The target is a GNAT family N-acetyltransferase from Actinomycetes.

Target sequence: MRELRPQLASEQEFVQQVDRRQRPAGYRLIASMGEESAPALAVAGFRVGENLAWGHHLYIDDLSTVASARQQGHARALLNWLHDEADRLGCRQVHLDSGVGTNRTSAHRLYLNSGYHISSHHFSRGL

Starting binder sequence: SDDDDVTVVKNAKGNKIRIRDLFSEKYQKRIAKAVLKKWLEQGGKGDFSEFLARERERVIREALKQ

The predicted pose of the binder on its target:
């Protein structure tokens, strides 16, 4: 019971953050549902951008599937939707970053099988 | 039922997957229209922009809820 309450508050904070702060800055959100129009089983957050290295591009900020719905094609369906949307918007490239580690193997396999390749290293620094 | 802001595809097993663009202009206009109607029915009191923001957050939360 206590764990569900923090999760509900965290879900509320996620929606508030995305809608009030990120959406005005160009963040877009898609969700996938099952056959019965149930609540979302997977989500993808993305934005369309412009820079000198990538030109006009689509960047996938977030892509996640609830544990019980994994391996049922949701993430692939969202990626295909994003590739079609990028094409519709005239994007030259689609980009994402994925963490490293063995727990990311399934996600990395999906990206490689979807035509992605490793193109750069991600560097970060705390402030 | 299928809305015009929903794409339907099938996975490898033939099961349907429905994809909704939650921040599309079309879907957001539909939300804003419904929220304006609700606000007027309640007397049109207060700051509409804040009412709209809260109601949009509620609608998005419900769309994402399991």
């Amino acid at each position: 019971m206590r764990e569900l309450r923090p999760q509900l508050a965290s879900e509320q904070e996620f929606v508030q953050q995305v809608d009030r702060r990120q959406r005005p800055a160009g963040y877009r959100l898609i969700a996938s549902m099952g056959e019965e129009s149930a609540p979302a089983l997977a989500v993808a957050g993305f934005r369309v951008g412009e820079n000198l290295a990538w030109g006009h591009h689509l960047y996938i900020d977030d892509l996640s599937t609830v544990a019980s719905a994994r391996q049922q094609g949701h993430a692939r369906a969202l990626l295909n939707w994003l590739h079609d949307e990028a094409d519709r918007l005239g994007c030259r490239q689609v980009h994402l970053d994925s963490g490293v580690g063995t727990n990311r193997t399934s996600a990395h396999r999906l990206y490689l099988n979807s035509g992605y390749h490793i193109s750069s290293h991600h560097f970060s620094r705390g402030l | 039922s299928d809305d015009d802001d929903v794409t339907v595809v099938k996975n490898a097993k033939g099961n349907k997957i429905r994809i909704r663009d939650l921040f599309s202009e079309k879907y957001q206009k539909r939300i804003a229209k419904a929220v304006l109607k609700k606000w007027l029915e309640q007397g049109g009191k207060g700051d509409f922009s804040e009412f709209l923001a809260r109601e949009r957050e509620r609608v998005i939360r419900e769309a994402l809820k399991q």

All structures and binding effects here are computational predictions, with no experimental measurements behind them.

## Candidate 1

With I19V, D21E and E57D in the starting binder, predicted binding is reduced. On the binder's second strand, the shorter V19 keeps target A77, L78 and W81 but loses I30, while E21 retains the salt bridge to target R28 but leaves W81. In the second helix, D57 gives up the salt bridge to target R20. Any of these losses could contribute.

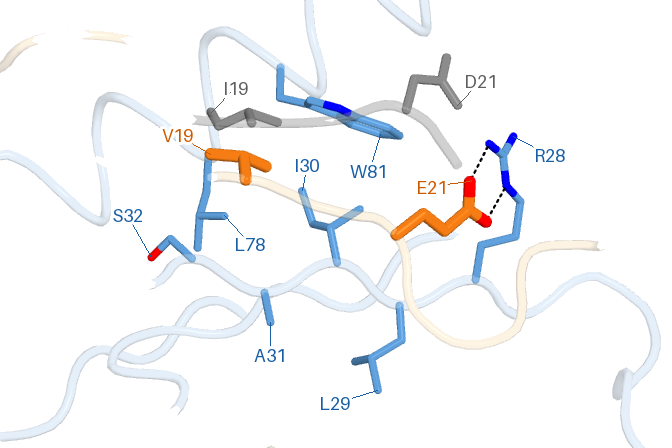
I19V and D21E near target R28, I30 and W81, with old side chains gray, new ones orange and target residues blue. Throughout, dashed lines are the polar contacts of just the one model drawn; the description keeps to bonds found in a majority of the models.

## Candidate 2

I19E, E57Q and L64E are predicted to diminish binding sharply, and no reliable binding arrangement emerges. A likely cause is the charge introduced where I19 rests among hydrophobic target residues I30, A77, L78 and W81, though the other mutations may contribute.

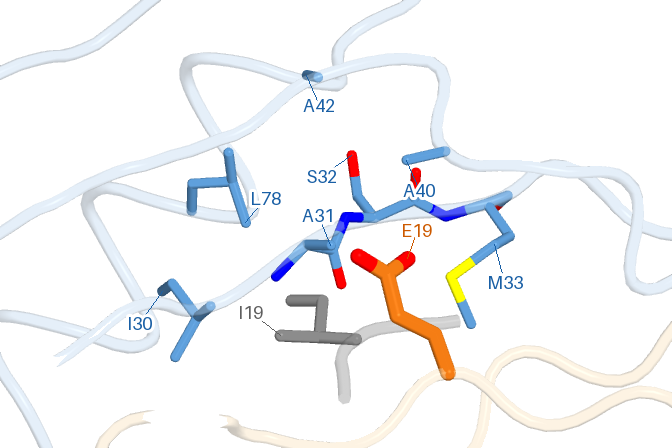
I19E overlaid on the earlier pose, near target I30 and L78.

## Candidate 3

The I19K and D21W pair is predicted to bind far worse, with the binder's placement uncertain. Lysine would bring a charge into the same hydrophobic patch, and tryptophan cannot reproduce the salt bridge from D21 to target R28.

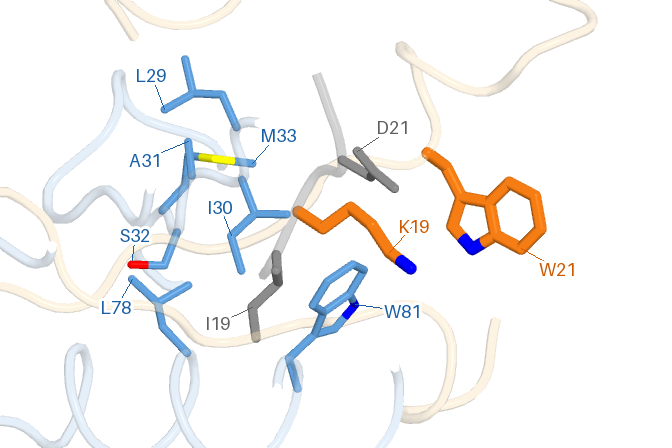
I19K and D21W overlaid on the earlier pose, near target I30, L78 and W81.

## Candidate 4

R18K, R20Y and E57F together are predicted to boost binding. The binder shifts, but positions 18 and 20 keep their backbone hydrogen bonds to target M33 and A31. K18 loses target E35, while Y20 adds contacts with target M33, E35 and E36, including a hydrogen bond to the E36 backbone.

F57 trades a salt bridge to target R20, and a possibly repulsive approach to target D19, for packing against target E11 and F14. Both aromatic rings plausibly help by covering more surface. This candidate becomes the template, carrying all three mutations forward.

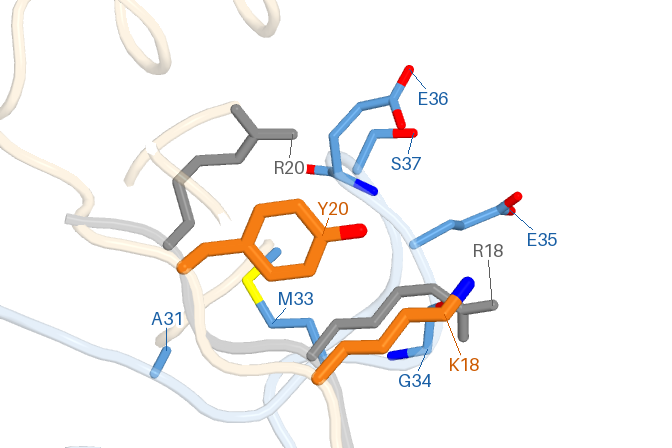
R20Y and R18K beside target A31 and M33 through S37.

## Candidate 5

Predicted binding is greatly reduced by I17Q, I19R and F23Y, and the complex has no dependable model. All three add polarity at nonpolar side chains: I17 lies against target G73, H74 and A77, I19 fills the neighboring patch, and loop residue F23 nestles among target V18, R23, Y27, R28 and L29. Burying polar groups there is probably costly.

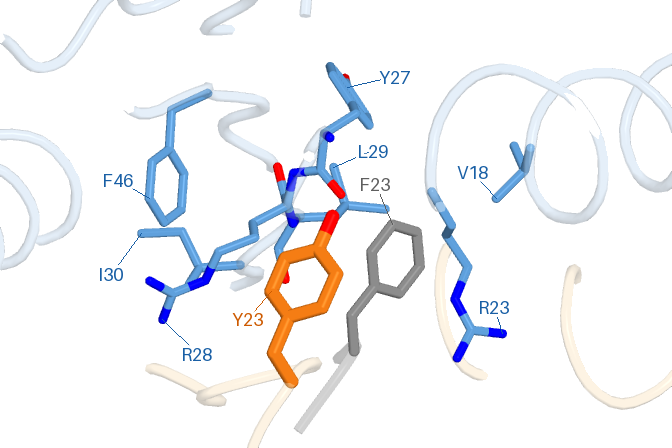
F23Y overlaid on the earlier pose, near target V18, R23, Y27 and L29.

## Candidate 6

A binder carrying Y20F, Y27R and A63L is predicted to bind much worse. Its pose changes, and both F20 and first-helix R27 lose the hydrogen bonds the tyrosines made to the target E36 backbone. L63 loses alanine's contacts with target A42, V43 and S64, perhaps because it is too large.

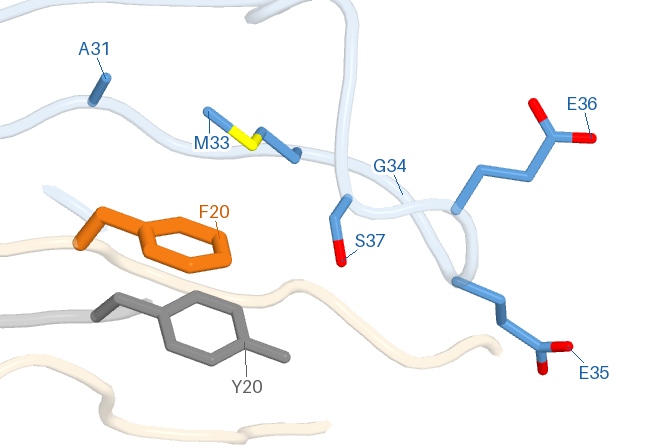
Y20F beside target M33, E35 and E36.

## Candidate 7

A53E and L64Q, both in the second helix, diminish predicted binding. Position 53 has little target contact either way. L64 lies against target M1 and F14, whereas Q64 only grazes target Y27, suggesting that lost hydrophobic contact is the problem.

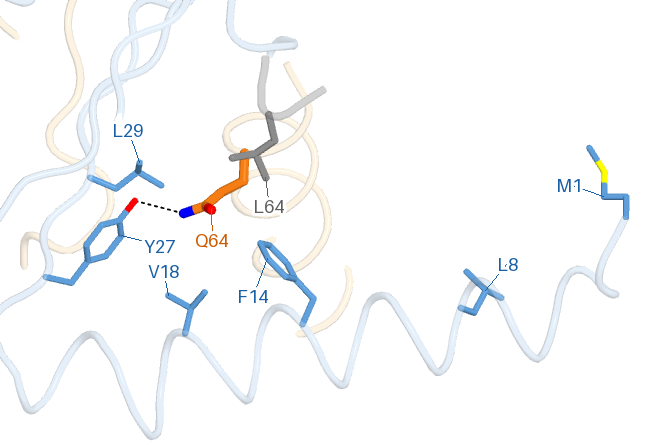
L64Q near target M1, F14 and Y27.

## Candidate 8

With R30K and L64K, the binder is predicted to bind worse. K30 still meets target E36, but K64 loses target M1 and only brushes F14 and D62, again suggesting a preference for a nonpolar side chain. Binder Y20 also loses its hydrogen bond to target E36.

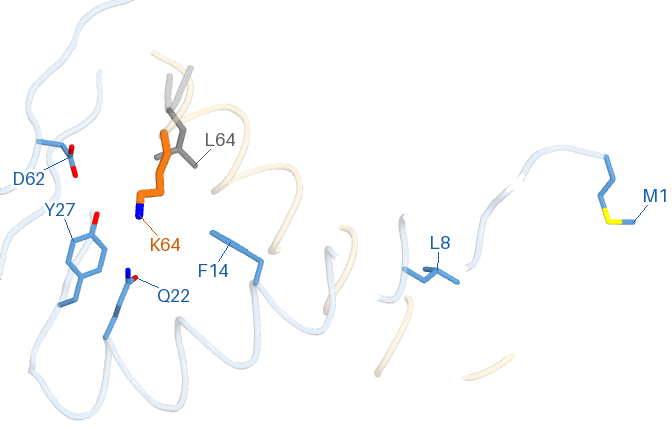
L64K near target M1, F14 and D62.

## Candidate 9

Combining I19L with E62M greatly reduces predicted binding. L19 keeps isoleucine's partners and adds target S32, while position 62 moves from target V66 to P39. These local contacts do not explain so large a drop. The binder does shift, separating D21 from target I30 and V59 from target M33.

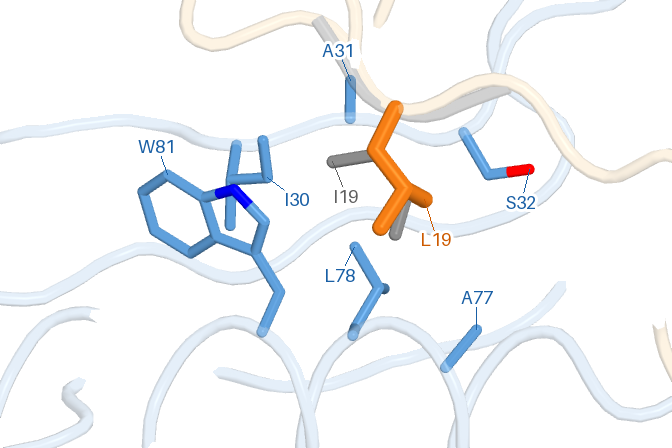
I19L among target I30, S32, A77, L78 and W81.

## Candidate 10

Y27F, A63S and K65S are predicted to weaken binding substantially. Lacking the hydroxyl, F27 loses the hydrogen bond and packing with target E36. S63 loses target A42, V43 and S64 as the pose changes, so small size alone may not suffice there. Position 65 has no stable contact before or after.

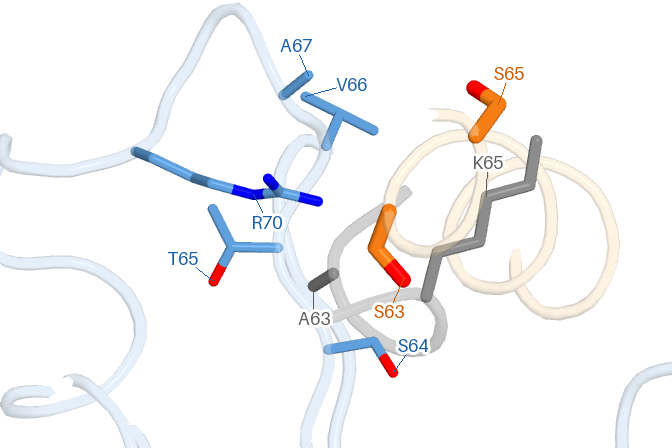
A63S and K65S near target S64 through A67, with the old binder overlaid on the new pose.

## Candidate 11

For I17L, F23W and F57R, predicted binding is much reduced. L17 loses target A77, and the bulkier W23 loses target Y27 and R28. R57 leaves target E11 and F14 and only skims V15. The original shapes appear to fit better, though no single mutation can be blamed.

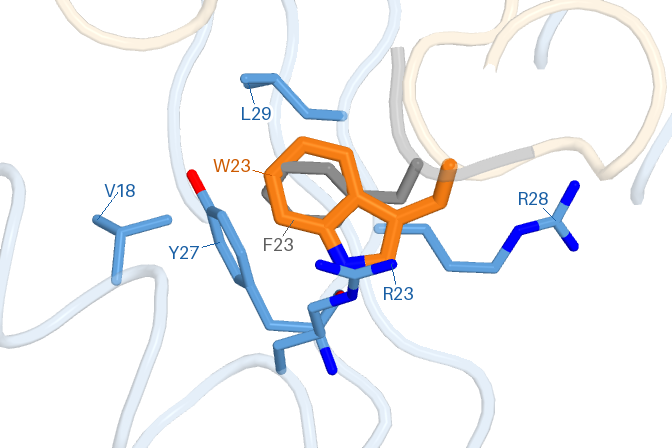
F23W among target V18, R23, Y27, R28 and L29.

## Candidate 12

K18R, F57L and A63V yield a binder predicted to bind worse. R18 gains a salt bridge to target E35, but the binder shifts: L57 moves from target E11 and F14 to V43, V63 loses steady contact, and Y20 loses its hydrogen bond to target E36. These losses seem to outweigh the new charge pair.

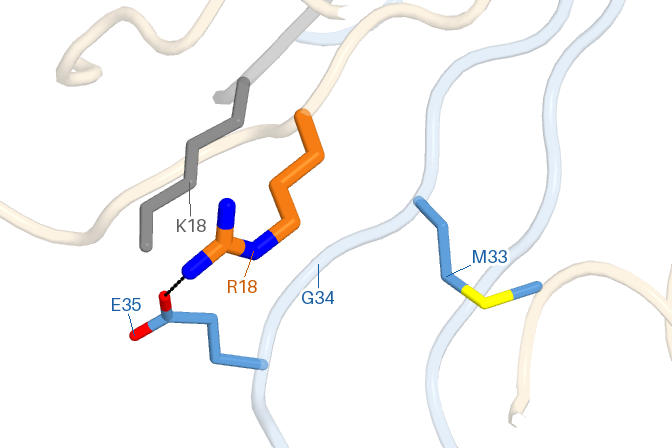
K18R beside target M33, G34 and E35.

## Candidate 13

Predicted binding falls steeply with Y20M, R54E and E62L. M20 keeps target A31 and M33 but loses E35 and E36, and binder Y27 also leaves E36 as the pose changes. Position 54 stays out of contact. L62 gains target A42, V43 and S64, apparently without making up for the lost hold on the loop.

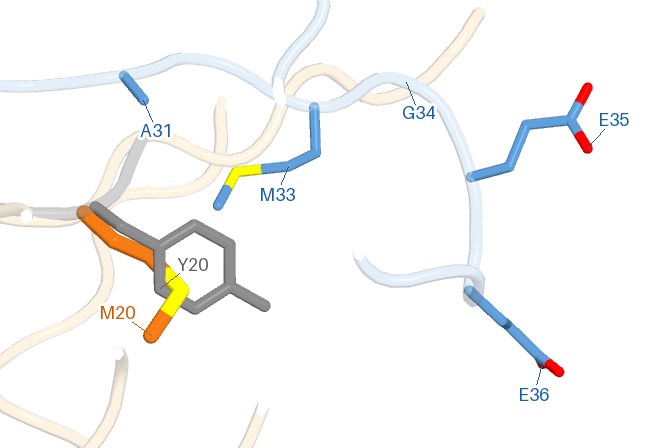
Y20M beside target M33, E35 and E36.

## Candidate 14

With I31F and A34L in the first helix, predicted binding is improved. F31 maintains contact with target S37, and L34 reaches target E36, where alanine had no stable contact. The larger side chains probably cover this loop more fully, although their effects are not separated. Both mutations are kept in the new template.

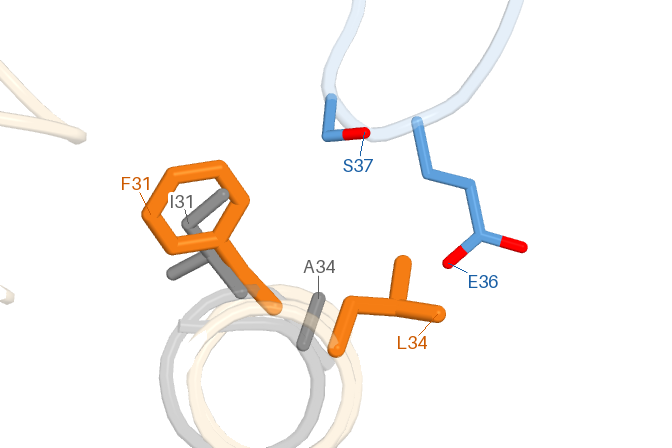
I31F and A34L beside target E36 and S37.

## Candidate 15

N11T and D21I are predicted to diminish binding greatly. On the first strand, T11 loses asparagine's hydrogen bond to the target Q72 backbone. I21 gains target W81 but cannot form the salt bridge to R28. The binder shifts, suggesting that these polar contacts help position it.

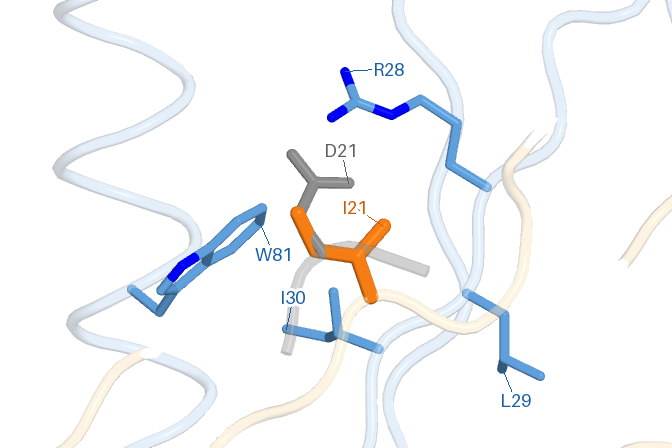
D21I near target R28, I30 and W81.

## Candidate 16

K18M and I60V leave predicted binding essentially unchanged, so the template stays as it is. M18 preserves the backbone pairing with target M33, which needs no particular side chain, and adds contact with target G34. The smaller V60 keeps target V43 but loses F14 and L29. The effects may be minor or may cancel.

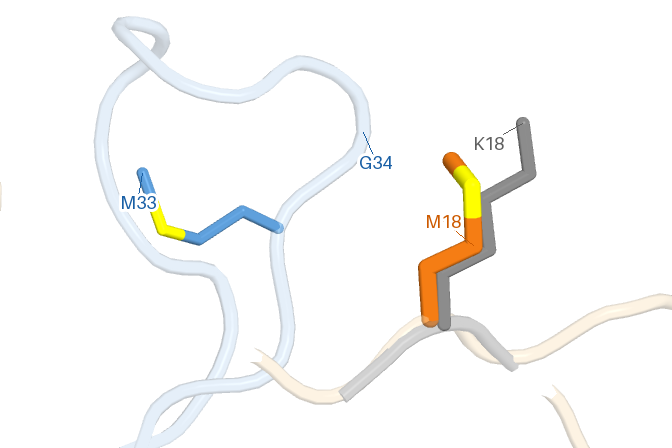
K18M beside target M33 and G34.

## Candidate 17

With Y20L, D21A and R30Q, the binder is predicted to bind far worse and cannot be placed reliably. The mutations remove the ring lying against target M33, E35 and E36, along with the charges that pair with target R28 and E36. That combined loss plausibly leaves the binder poorly anchored.

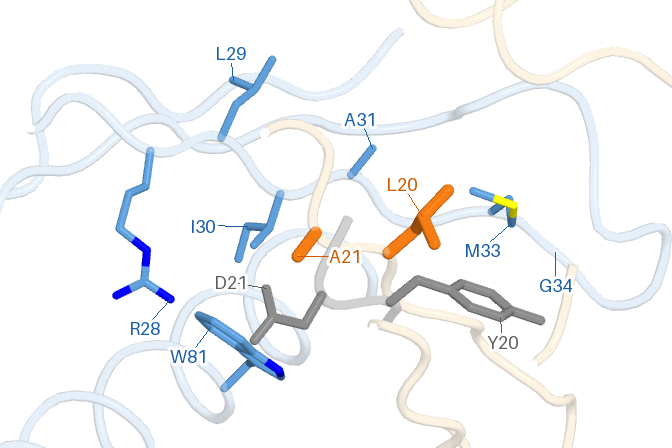
Y20L and D21A near target R28, I30 and M33.

## What the predictions favor

Candidate 14 is the best overall, with R18K, R20Y, I31F, A34L and E57F, and is predicted to bind far better than the starting binder.

Final binder sequence: SDDDDVTVVKNAKGNKIKIYDLFSEKYQKRFAKLVLKKWLEQGGKGDFSEFLARERFRVIREALKQ

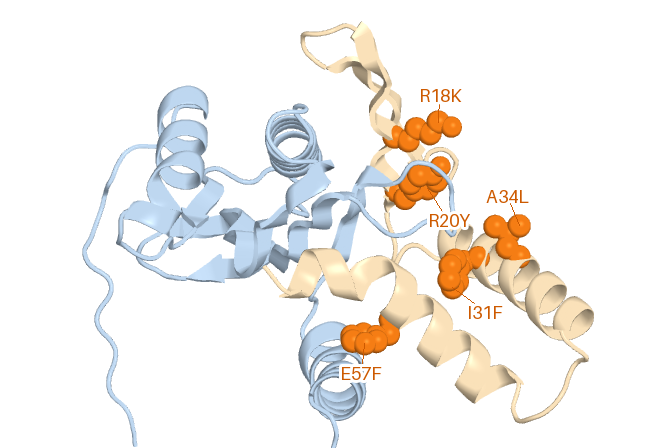
The final complex, with the target pale blue, the binder pale orange and side chains that differ from the start as orange spheres.

Since mutations come in groups, preferences at single positions are inferences. The predictions favor a strand whose positions 18, 20 and 22 pair through their backbones with target M33, A31 and L29. Around it, they favor isoleucines at binder 17 and 19 against the target helix carrying A77, phenylalanine at 23, aspartate at 21 for target R28, and asparagine at 11 for target Q72. Position 18 appears more tolerant.

At the target loop around E36 and S37, the favored binder has tyrosines at 20 and 27, arginine at 30 and large hydrophobic side chains at 31 and 34. Its second helix presents F57 and L64 to target F14, and A63 to target A42 and V43.

The predictions argue against charge at binder 19, polar side chains at 64, and replacing the two tyrosines, D21 or A63. Even conservative swaps at 19 appear only in candidates with reduced predicted binding, so shape may matter there as well as hydrophobicity.